User: The target is a Corynebacterium antitoxin, a ribbon-helix-helix domain protein, possibly just one domain of it: MFGLFKKKEPASHIAADKTTTPMSPAMTLMMAQEIPMLDSKDRVRVYEILDNYDGPEITSQEELPQEIRDLMDL

The starting binder is a 118-residue nanobody: EVQLVESGGGLVQPGGSLTLSCAASGFTSDIYFMAWYRQAPGKKRELVAGVLLEHITSYMDSVKGRFTISRDNAKNSVYLQMNSLRAEDTAVYYCAAASFDSGGKEYWGQGTLVTVSS

Predicted complex (target, then binder):
């Protein structure tokens, strides 16, 4: 019942379009384990950097923006 | 208590479509990672698609262009739209989620079976 007849609402879903940051499964899982170790200020900064990222899919630690690598000691 | 409830699995013909849904409840802090994994008999569980920090999306190569993950933050729900299904997509699909209070521990649903067969 839930969701089968409901139209998508703009505020209900985070965009899954080109403005999202593409990341390989391996990097996504690594980031998912590292993010909870950051304090809240650093989490917000990582979020901001990735939200503004417009480059190719991130597939390795070396491809992460340098500021993120510094924040996460990578 | 933390619960993840999957739905939407079933039997479908090759080329068909299914939408998987997962509702999360019982988390006391923000869920920063939601994902779909799958496991076929005799194979390792693998990440199919994930949403990290609401903006980072990930897809395994074999499903890119066919599957779309989306998240409804108001409902703590994640969805997987599966199009152009193939026999090799046959698996048990598991929803997973992690919140900051869990320290990165993923909680898992019971799984929903997707069978793609003529």
């Amino acid at each position: 019942m839930f969701g089968l007849f409901k139209k998508k609402e703009p505020a209900s879903h985070i965009a899954a379009d080109k403005t999202t940051t593409p990341m390989s499964p391996a990097m996504t899982l690594m980031m998912a384990q590292e993010i909870p170790m950051l304090d809240s200020k650093d989490r917000v900064r990582v979020y901001e950097i990735l939200d503004n990222y417009d480059g190719p899919e991130i597939t390795s630690q070396e491809e992460l923006p340098q500021e993120i690598r510094d924040l996460m000691d990578l | 208590e933390v619960q993840l409830v999957e739905s939407g699995g079933g039997l479908v013909q090759p080329g068909g479509s299914l939408t998987l849904s997962c509702a999360a409840s019982g988390f006391t802090s923000d869920i920063y990672f939601m994902a779909w994994y799958r496991q076929a008999p005799g194979k390792k569980r693998e990440l199919v698609a994930g949403v990290l920090l609401e903006h980072i999306t990930s897809y395994m190569d074999s499903v890119k262009g066919r599957f779309t993950i989306s998240r409804d933050n108001a409902k703590n729900s994640v969805y997987l739209q599966m199009n152009s299904l193939r026999a090799e997509d046959t698996a048990v699909y598991y929803c997973a989620a992690a919140s900051f209070d869990s320290g990165g521990k993923e909680y898992w649903g019971q799984g929903t079976l997707v069978t793609v067969s003529s």

Where do they meet?

Model: All structures here are models, and every effect on binding is an estimate that no experiment has checked. Numbering runs sequentially along each chain, without an antibody scheme.

The binder's CDR2 supplies much of the interface. Its L52, L53 and I56 cover a largely helical target surface that includes I35, Y47 and L50, while its H55 and T57 pair with the backbone of the target loop around T21. Binder Y32 and F33 in CDR1 lie against target A32, and binder F100 in CDR3 reaches target P36 and R43.

User: What does T57R do?

Model: Binder T57 hydrogen bonds to target T20 and pairs with the backbone at T21 and M23. The substitution is predicted to be severely damaging. No reliable binding pose emerges, perhaps because a long, charged arginine cannot fit where the two backbones run so close.

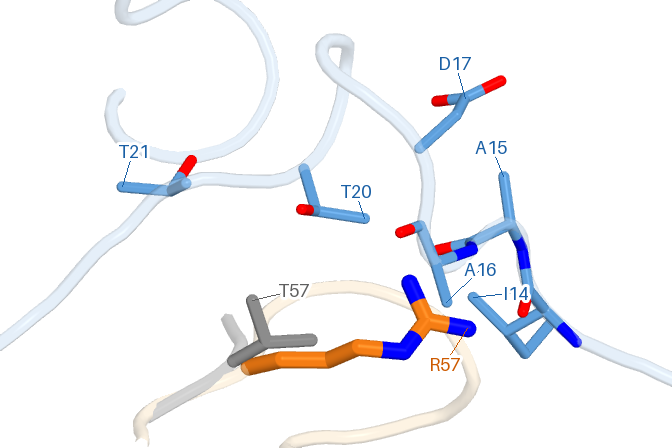
T57R overlaid on the earlier pose near target T20 and T21, with the old side chain gray, the new one orange and target residues blue. Throughout, dashed lines are the polar contacts of just the one model drawn; the text follows the consensus of the predictions, so the two can differ.

User: Binder L53 rests on target I35 and Y47. How does L53F fare?

Model: This mutant is predicted to bind more tightly and becomes the best design so far. The phenylalanine keeps both partners and adds target M1. The pose also shifts, moving binder I56 off target M23 and onto Y47 and D51. An aromatic ring plausibly covers this hydrophobic patch better, though the repositioning may contribute too.

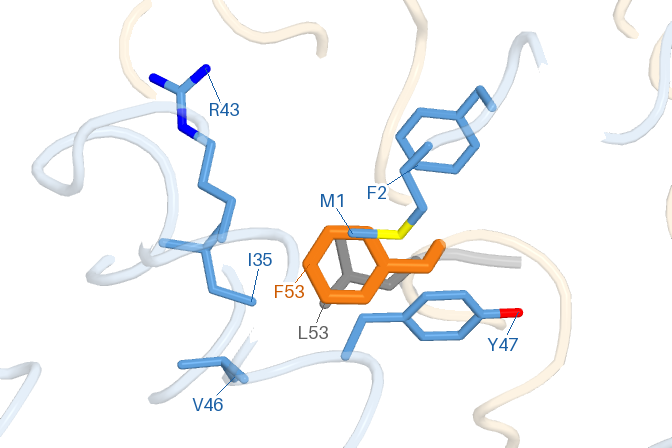
L53F beside target M1, I35 and Y47.

User: With L53F carried forward, what about E54K?

Model: Binder E54 only grazes target Y47. Reversing its charge is computed to be unfavorable. The lysine brushes target F5 and Y47, while binder H55 and T57 lose their backbone pairing with target T20. In this background, the cost may come from loosening that neighboring loop contact.

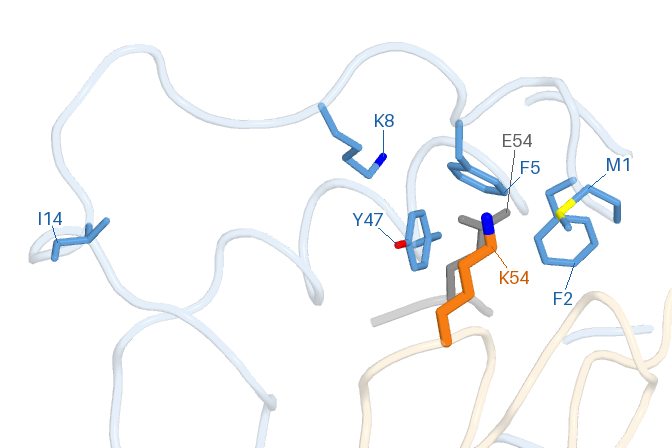
E54K near target F5 and Y47.

User: And F100Q/G104A in CDR3?

Model: Binder F100 now leans on target F2 and R43, and G104 skims target P36. The double mutant is predicted to bind far more weakly. Glutamine hydrogen bonds to target R43, and alanine makes glancing contact with target Q33 and P36. Lost hydrophobic surface or lost glycine flexibility could be responsible, but the pair does not separate them.

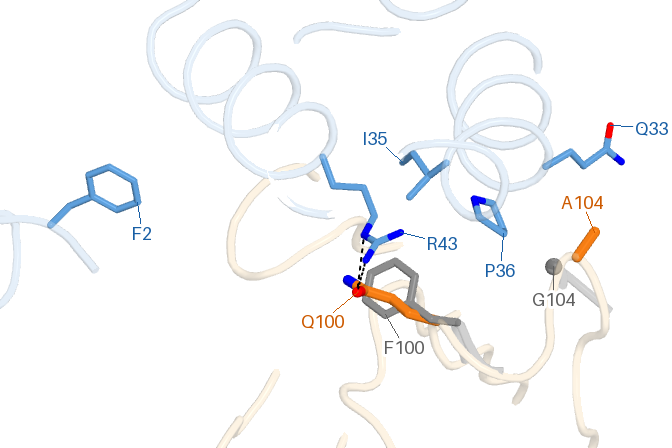
F100Q/G104A with target F2, Q33, P36 and R43.

User: What happens with G104L alone?

Model: The glycine has only that faint contact with target P36. Leucine is predicted to be damaging, even though it settles against target Q33 and P36. The added contacts do not explain the result; CDR3 may need a backbone shape that glycine adopts more easily.

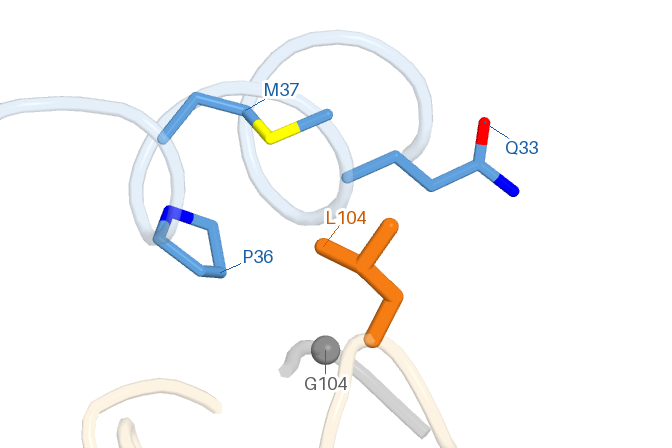
G104L near target Q33, P36 and M37.

User: How about F100V, replacing the ring that touches target F2 and R43?

Model: It is predicted to be tolerated, with essentially no change, so the best design so far still carries only L53F. Valine contacts target P36 and R43, which suggests that a small hydrophobic side chain can serve here as well as a ring.

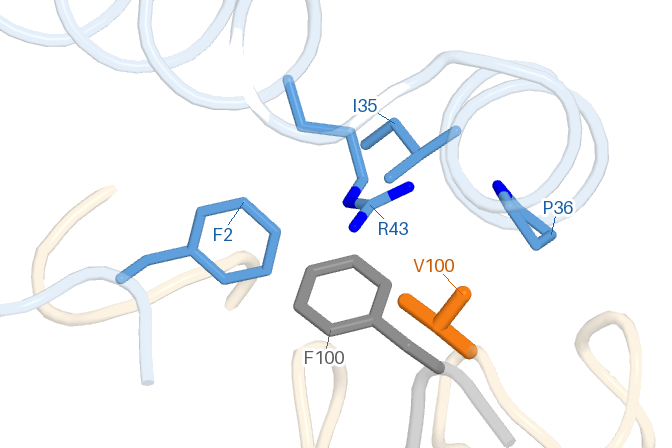
F100V with target F2, I35, P36 and R43.

User: What comes of D30K/S58D?

Model: Binder D30 touches target F2, while S58 sits against target T28 and hydrogen bonds to it. Together the substitutions are computed to be highly unfavorable, and the binder has no dependable placement. Burying a charged aspartate in the serine's place could be costly, but D30K may share the blame.

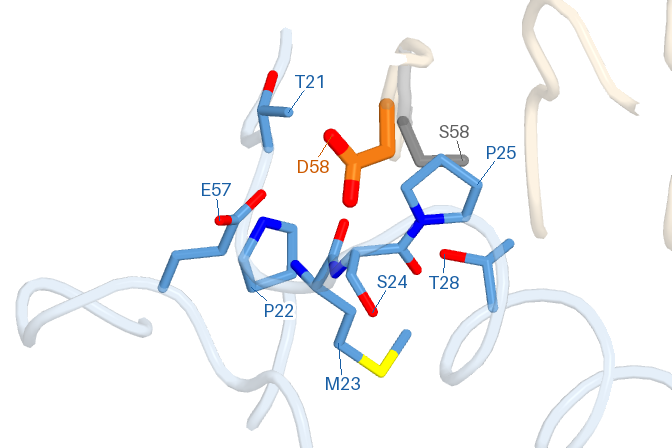
S58D overlaid on the earlier pose, near target M23, P25 and T28.

User: What is the prediction for I56Y?

Model: Binder I56 nestles among target P22, Y47, L50 and D51, between loop and helix. With tyrosine there, the mutant is predicted to bind much more weakly. Its pose is too uncertain to read contacts from; the ring is probably too large for the space.

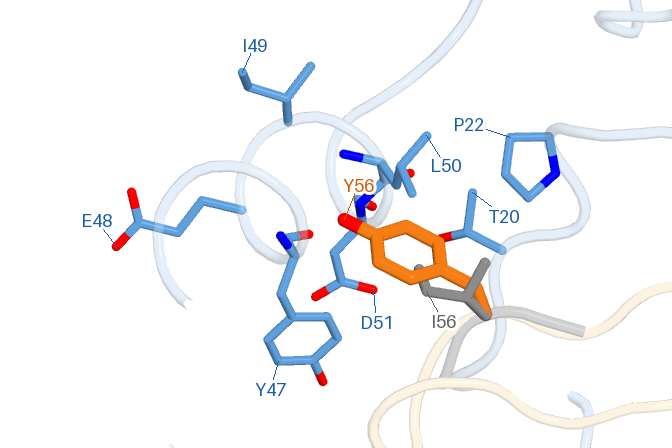
I56Y superimposed on the earlier pose, among target P22, Y47, L50 and D51.

User: And L52F?

Model: Binder L52 lies on target A32 and I35. Phenylalanine is predicted to be strongly damaging. It keeps those partners and reaches target M23, T28 and M31, while binder F33 loses target L29. The ring may crowd the helix and disturb nearby packing, so touching more residues need not mean fitting better.

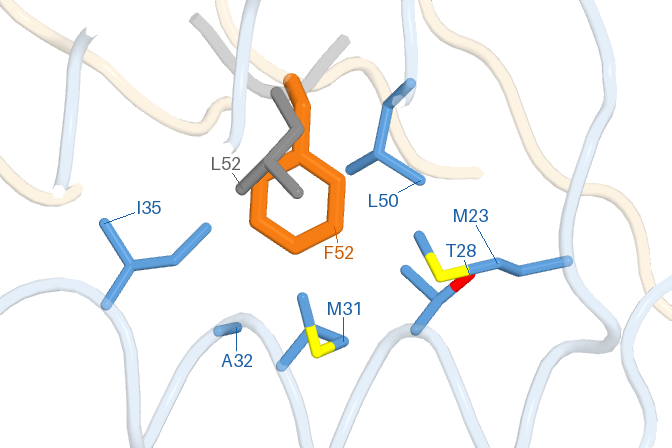
L52F against target M23, T28, M31, A32 and I35.

User: Where does H55N stand?

Model: Binder H55 pairs with the backbone of target T20 and hydrogen bonds to target Y47. Asparagine is predicted to be advantageous, making L53F/H55N the best design so far. It retains both bonds, adds others to target D51 and the K18 backbone, and rests against target T19 and Y47. Its compact amide, both a donor and an acceptor, seems suited to bridging the loop and helix.

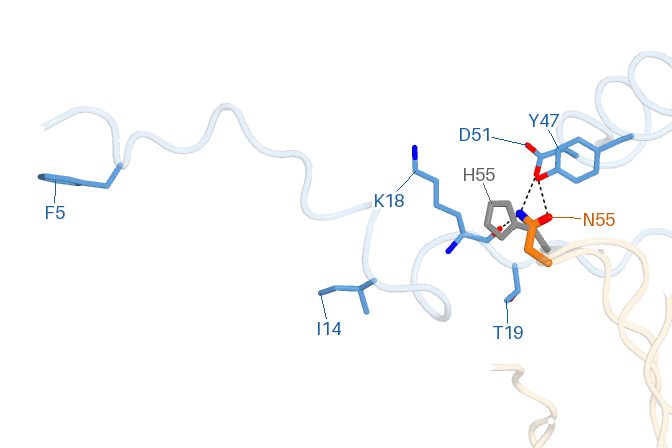
H55N among target K18, T19, Y47 and D51.

User: Building on that design, how does I56N/S58A compare?

Model: Binder I56 still contacts target P22, Y47, L50 and D51, and S58 still bonds to target T28. The pair is computed to be unfavorable. The new asparagine keeps target P22 and hydrogen bonds to T20 but leaves the helix, while alanine touches target T28 without bonding. Binder N55 also loses target Y47. Either substitution could account for the decline.

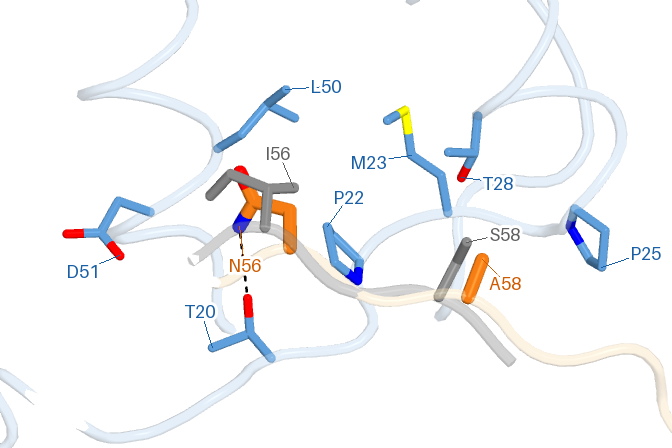
I56N/S58A with target T20, P22, T28 and L50.

User: Turning to CDR1, what does Y32R do?

Model: Binder Y32 hydrogen bonds to the backbone of target A32 and covers A32, I35 and P36. Arginine is predicted to be very damaging, leaving no trustworthy pose. A positive charge may be poorly accommodated against this nonpolar patch.

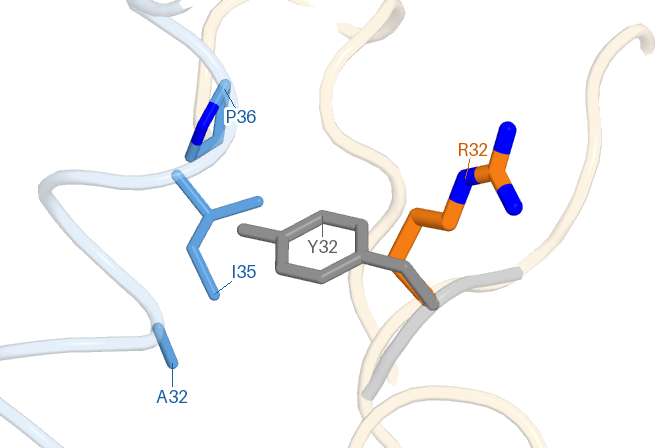
Y32R placed on the earlier pose, beside target A32, I35 and P36.

User: And Y32N, replacing that same tyrosine?

Model: It is predicted to be tolerated, about level with the best design so far, which keeps Y32. The asparagine makes no consistent target contact, but binder F100 gains contact with target A32 and P36 and a hydrogen bond from its backbone to target R43. CDR3 may be compensating for the missing ring.

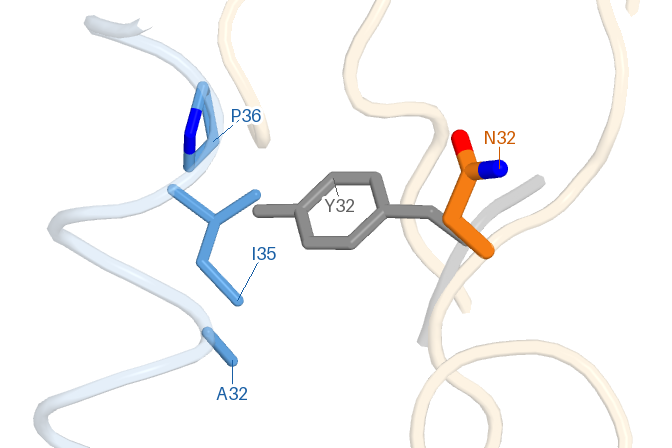
Y32N near target A32, I35 and P36.

User: What about Y32W/G103E?

Model: Binder Y32 covers the patch just described, and G103 lightly brushes target P36. This mutant is predicted to bind far more weakly. Tryptophan still covers target A32, I35 and P36 without the hydrogen bond, and glutamate finds no lasting partner. Since Y32N loses that bond harmlessly, tryptophan's bulk or the glycine replacement is a likelier cause, though neither is isolated.

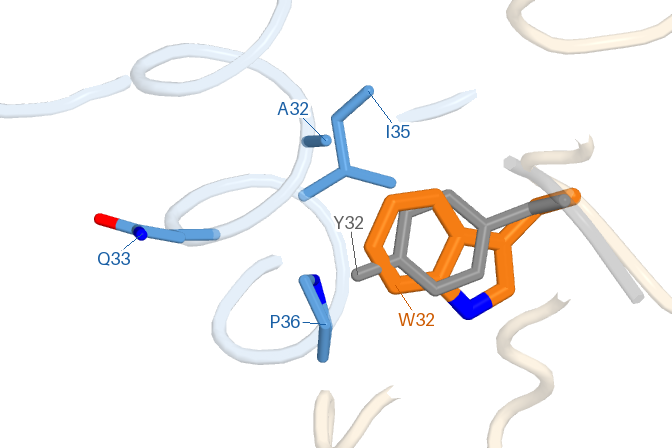
Y32W with target A32, Q33, I35 and P36.

User: How does I56Q fare, at the isoleucine between target P22 and the helix?

Model: It is computed to be strongly unfavorable. The binder adopts a different pose, in which glutamine merely skims target K7 and K8. A longer, polar side chain apparently cannot replace the isoleucine's snug hydrophobic fit.

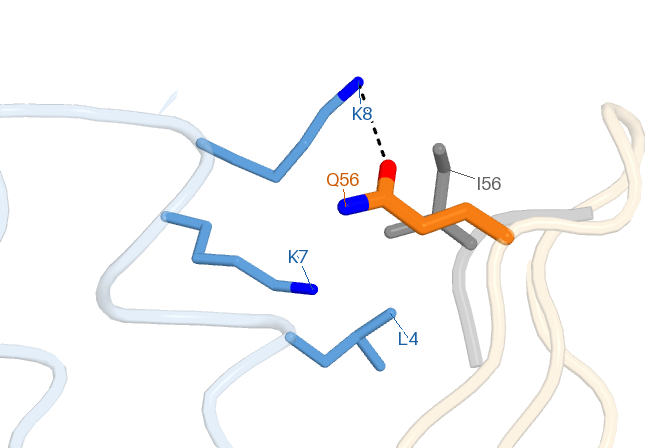
I56Q near target L4, K7 and K8, with the earlier binder overlaid on the new pose.

User: Binder N55 hydrogen bonds to target K18, T20, Y47 and D51. What happens with N55W?

Model: The mutant is predicted to bind much more weakly, and no convincing arrangement of the complex appears. Tryptophan is probably too bulky for this junction and cannot reproduce the amide's bonding pattern.

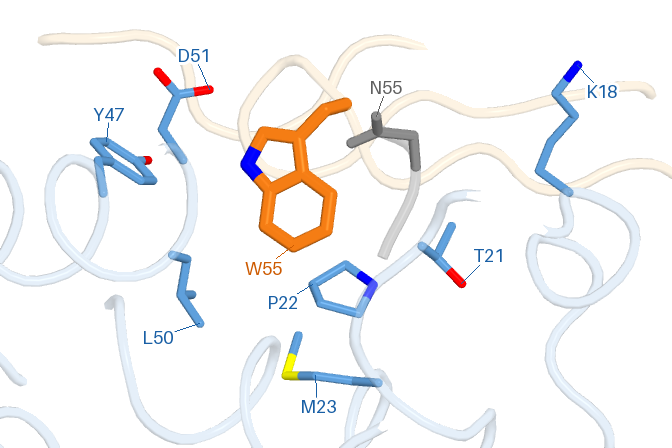
N55W with target K18, P22, Y47 and D51.

User: What does I56N do by itself?

Model: It replaces the side chain touching target P22, Y47, L50 and D51, this time with binder S58 intact. The substitution is predicted to be damaging. Again asparagine bonds to target T20 and keeps P22 but gives up the helix. I56N could therefore explain the I56N/S58A result, and one new hydrogen bond seems a poor trade for that packing.

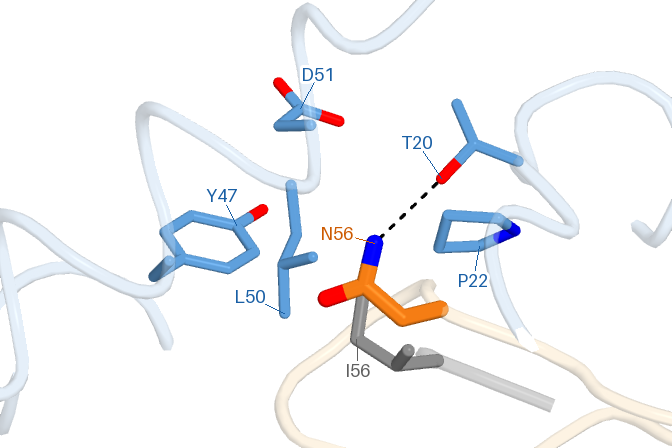
I56N among target T20, P22, Y47, L50 and D51.

User: And E54K/F100V together?

Model: In the best design so far, binder E54 has no stable target contact, and F100 lies against target I35 and R43. The combination is computed to be favorable and is carried forward. Lysine now rests on target Y47, and valine on target P36 and R43.

Before H55N, E54K alone is predicted to be damaging and F100V neutral. Perhaps binder N55 secures the target loop enough for lysine to pack usefully, but a changed background cannot be distinguished here from cooperation between the two substitutions.

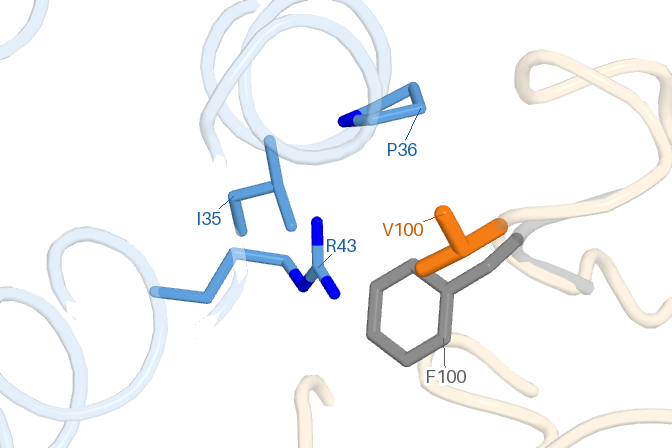
F100V beside target I35, P36 and R43.

User: Which design is best overall?

Model: L53F/E54K/H55N/F100V, which has a confidently modeled interface and is predicted to bind much more tightly than the starting nanobody: EVQLVESGGGLVQPGGSLTLSCAASGFTSDIYFMAWYRQAPGKKRELVAGVLFKNITSYMDSVKGRFTISRDNAKNSVYLQMNSLRAEDTAVYYCAAASVDSGGKEYWGQGTLVTVSS

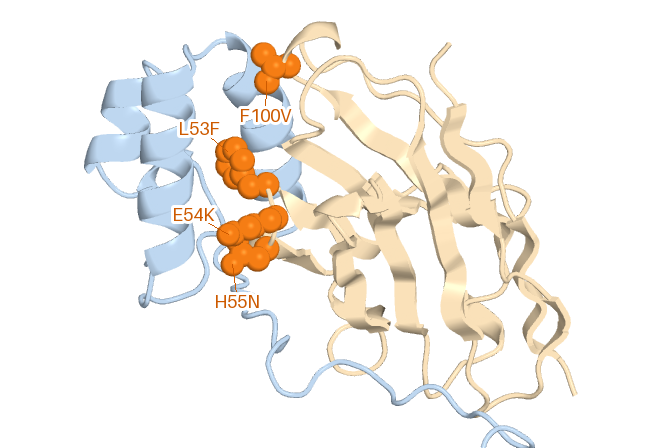
The whole final complex, with the target pale blue, the binder pale orange and the side chains of L53F/E54K/H55N/F100V as orange spheres.

User: What does this target want from a binder?

Model: The predictions favor a CDR2 that grips the target's loop and helices together. On the binder, that means leucine at 52, an aromatic ring at 53 against target I35 and Y47, a small amide at 55 linking the loop to target Y47 and D51, and a branched hydrophobic residue at 56 between target P22 and L50. Small hydroxyl residues at 57 and 58 bond to the target loop and T28.

Around that core, binder Y32, F33 and L47 cover the target's helical stretch from P25 to P36, and binder K64 forms a salt bridge with target E57. Binder position 32 also accepts asparagine, and 100 takes valine or phenylalanine. Lysine at 54 is favored only in the design that also has N55 and V100.

The predictions disfavor large rings at binder positions 52, 55 and 56, polar amides at 56, arginine at 32 or 57, and leucine in place of G104. They tend to reward side chains that fit the available space while preserving their neighbors' contacts.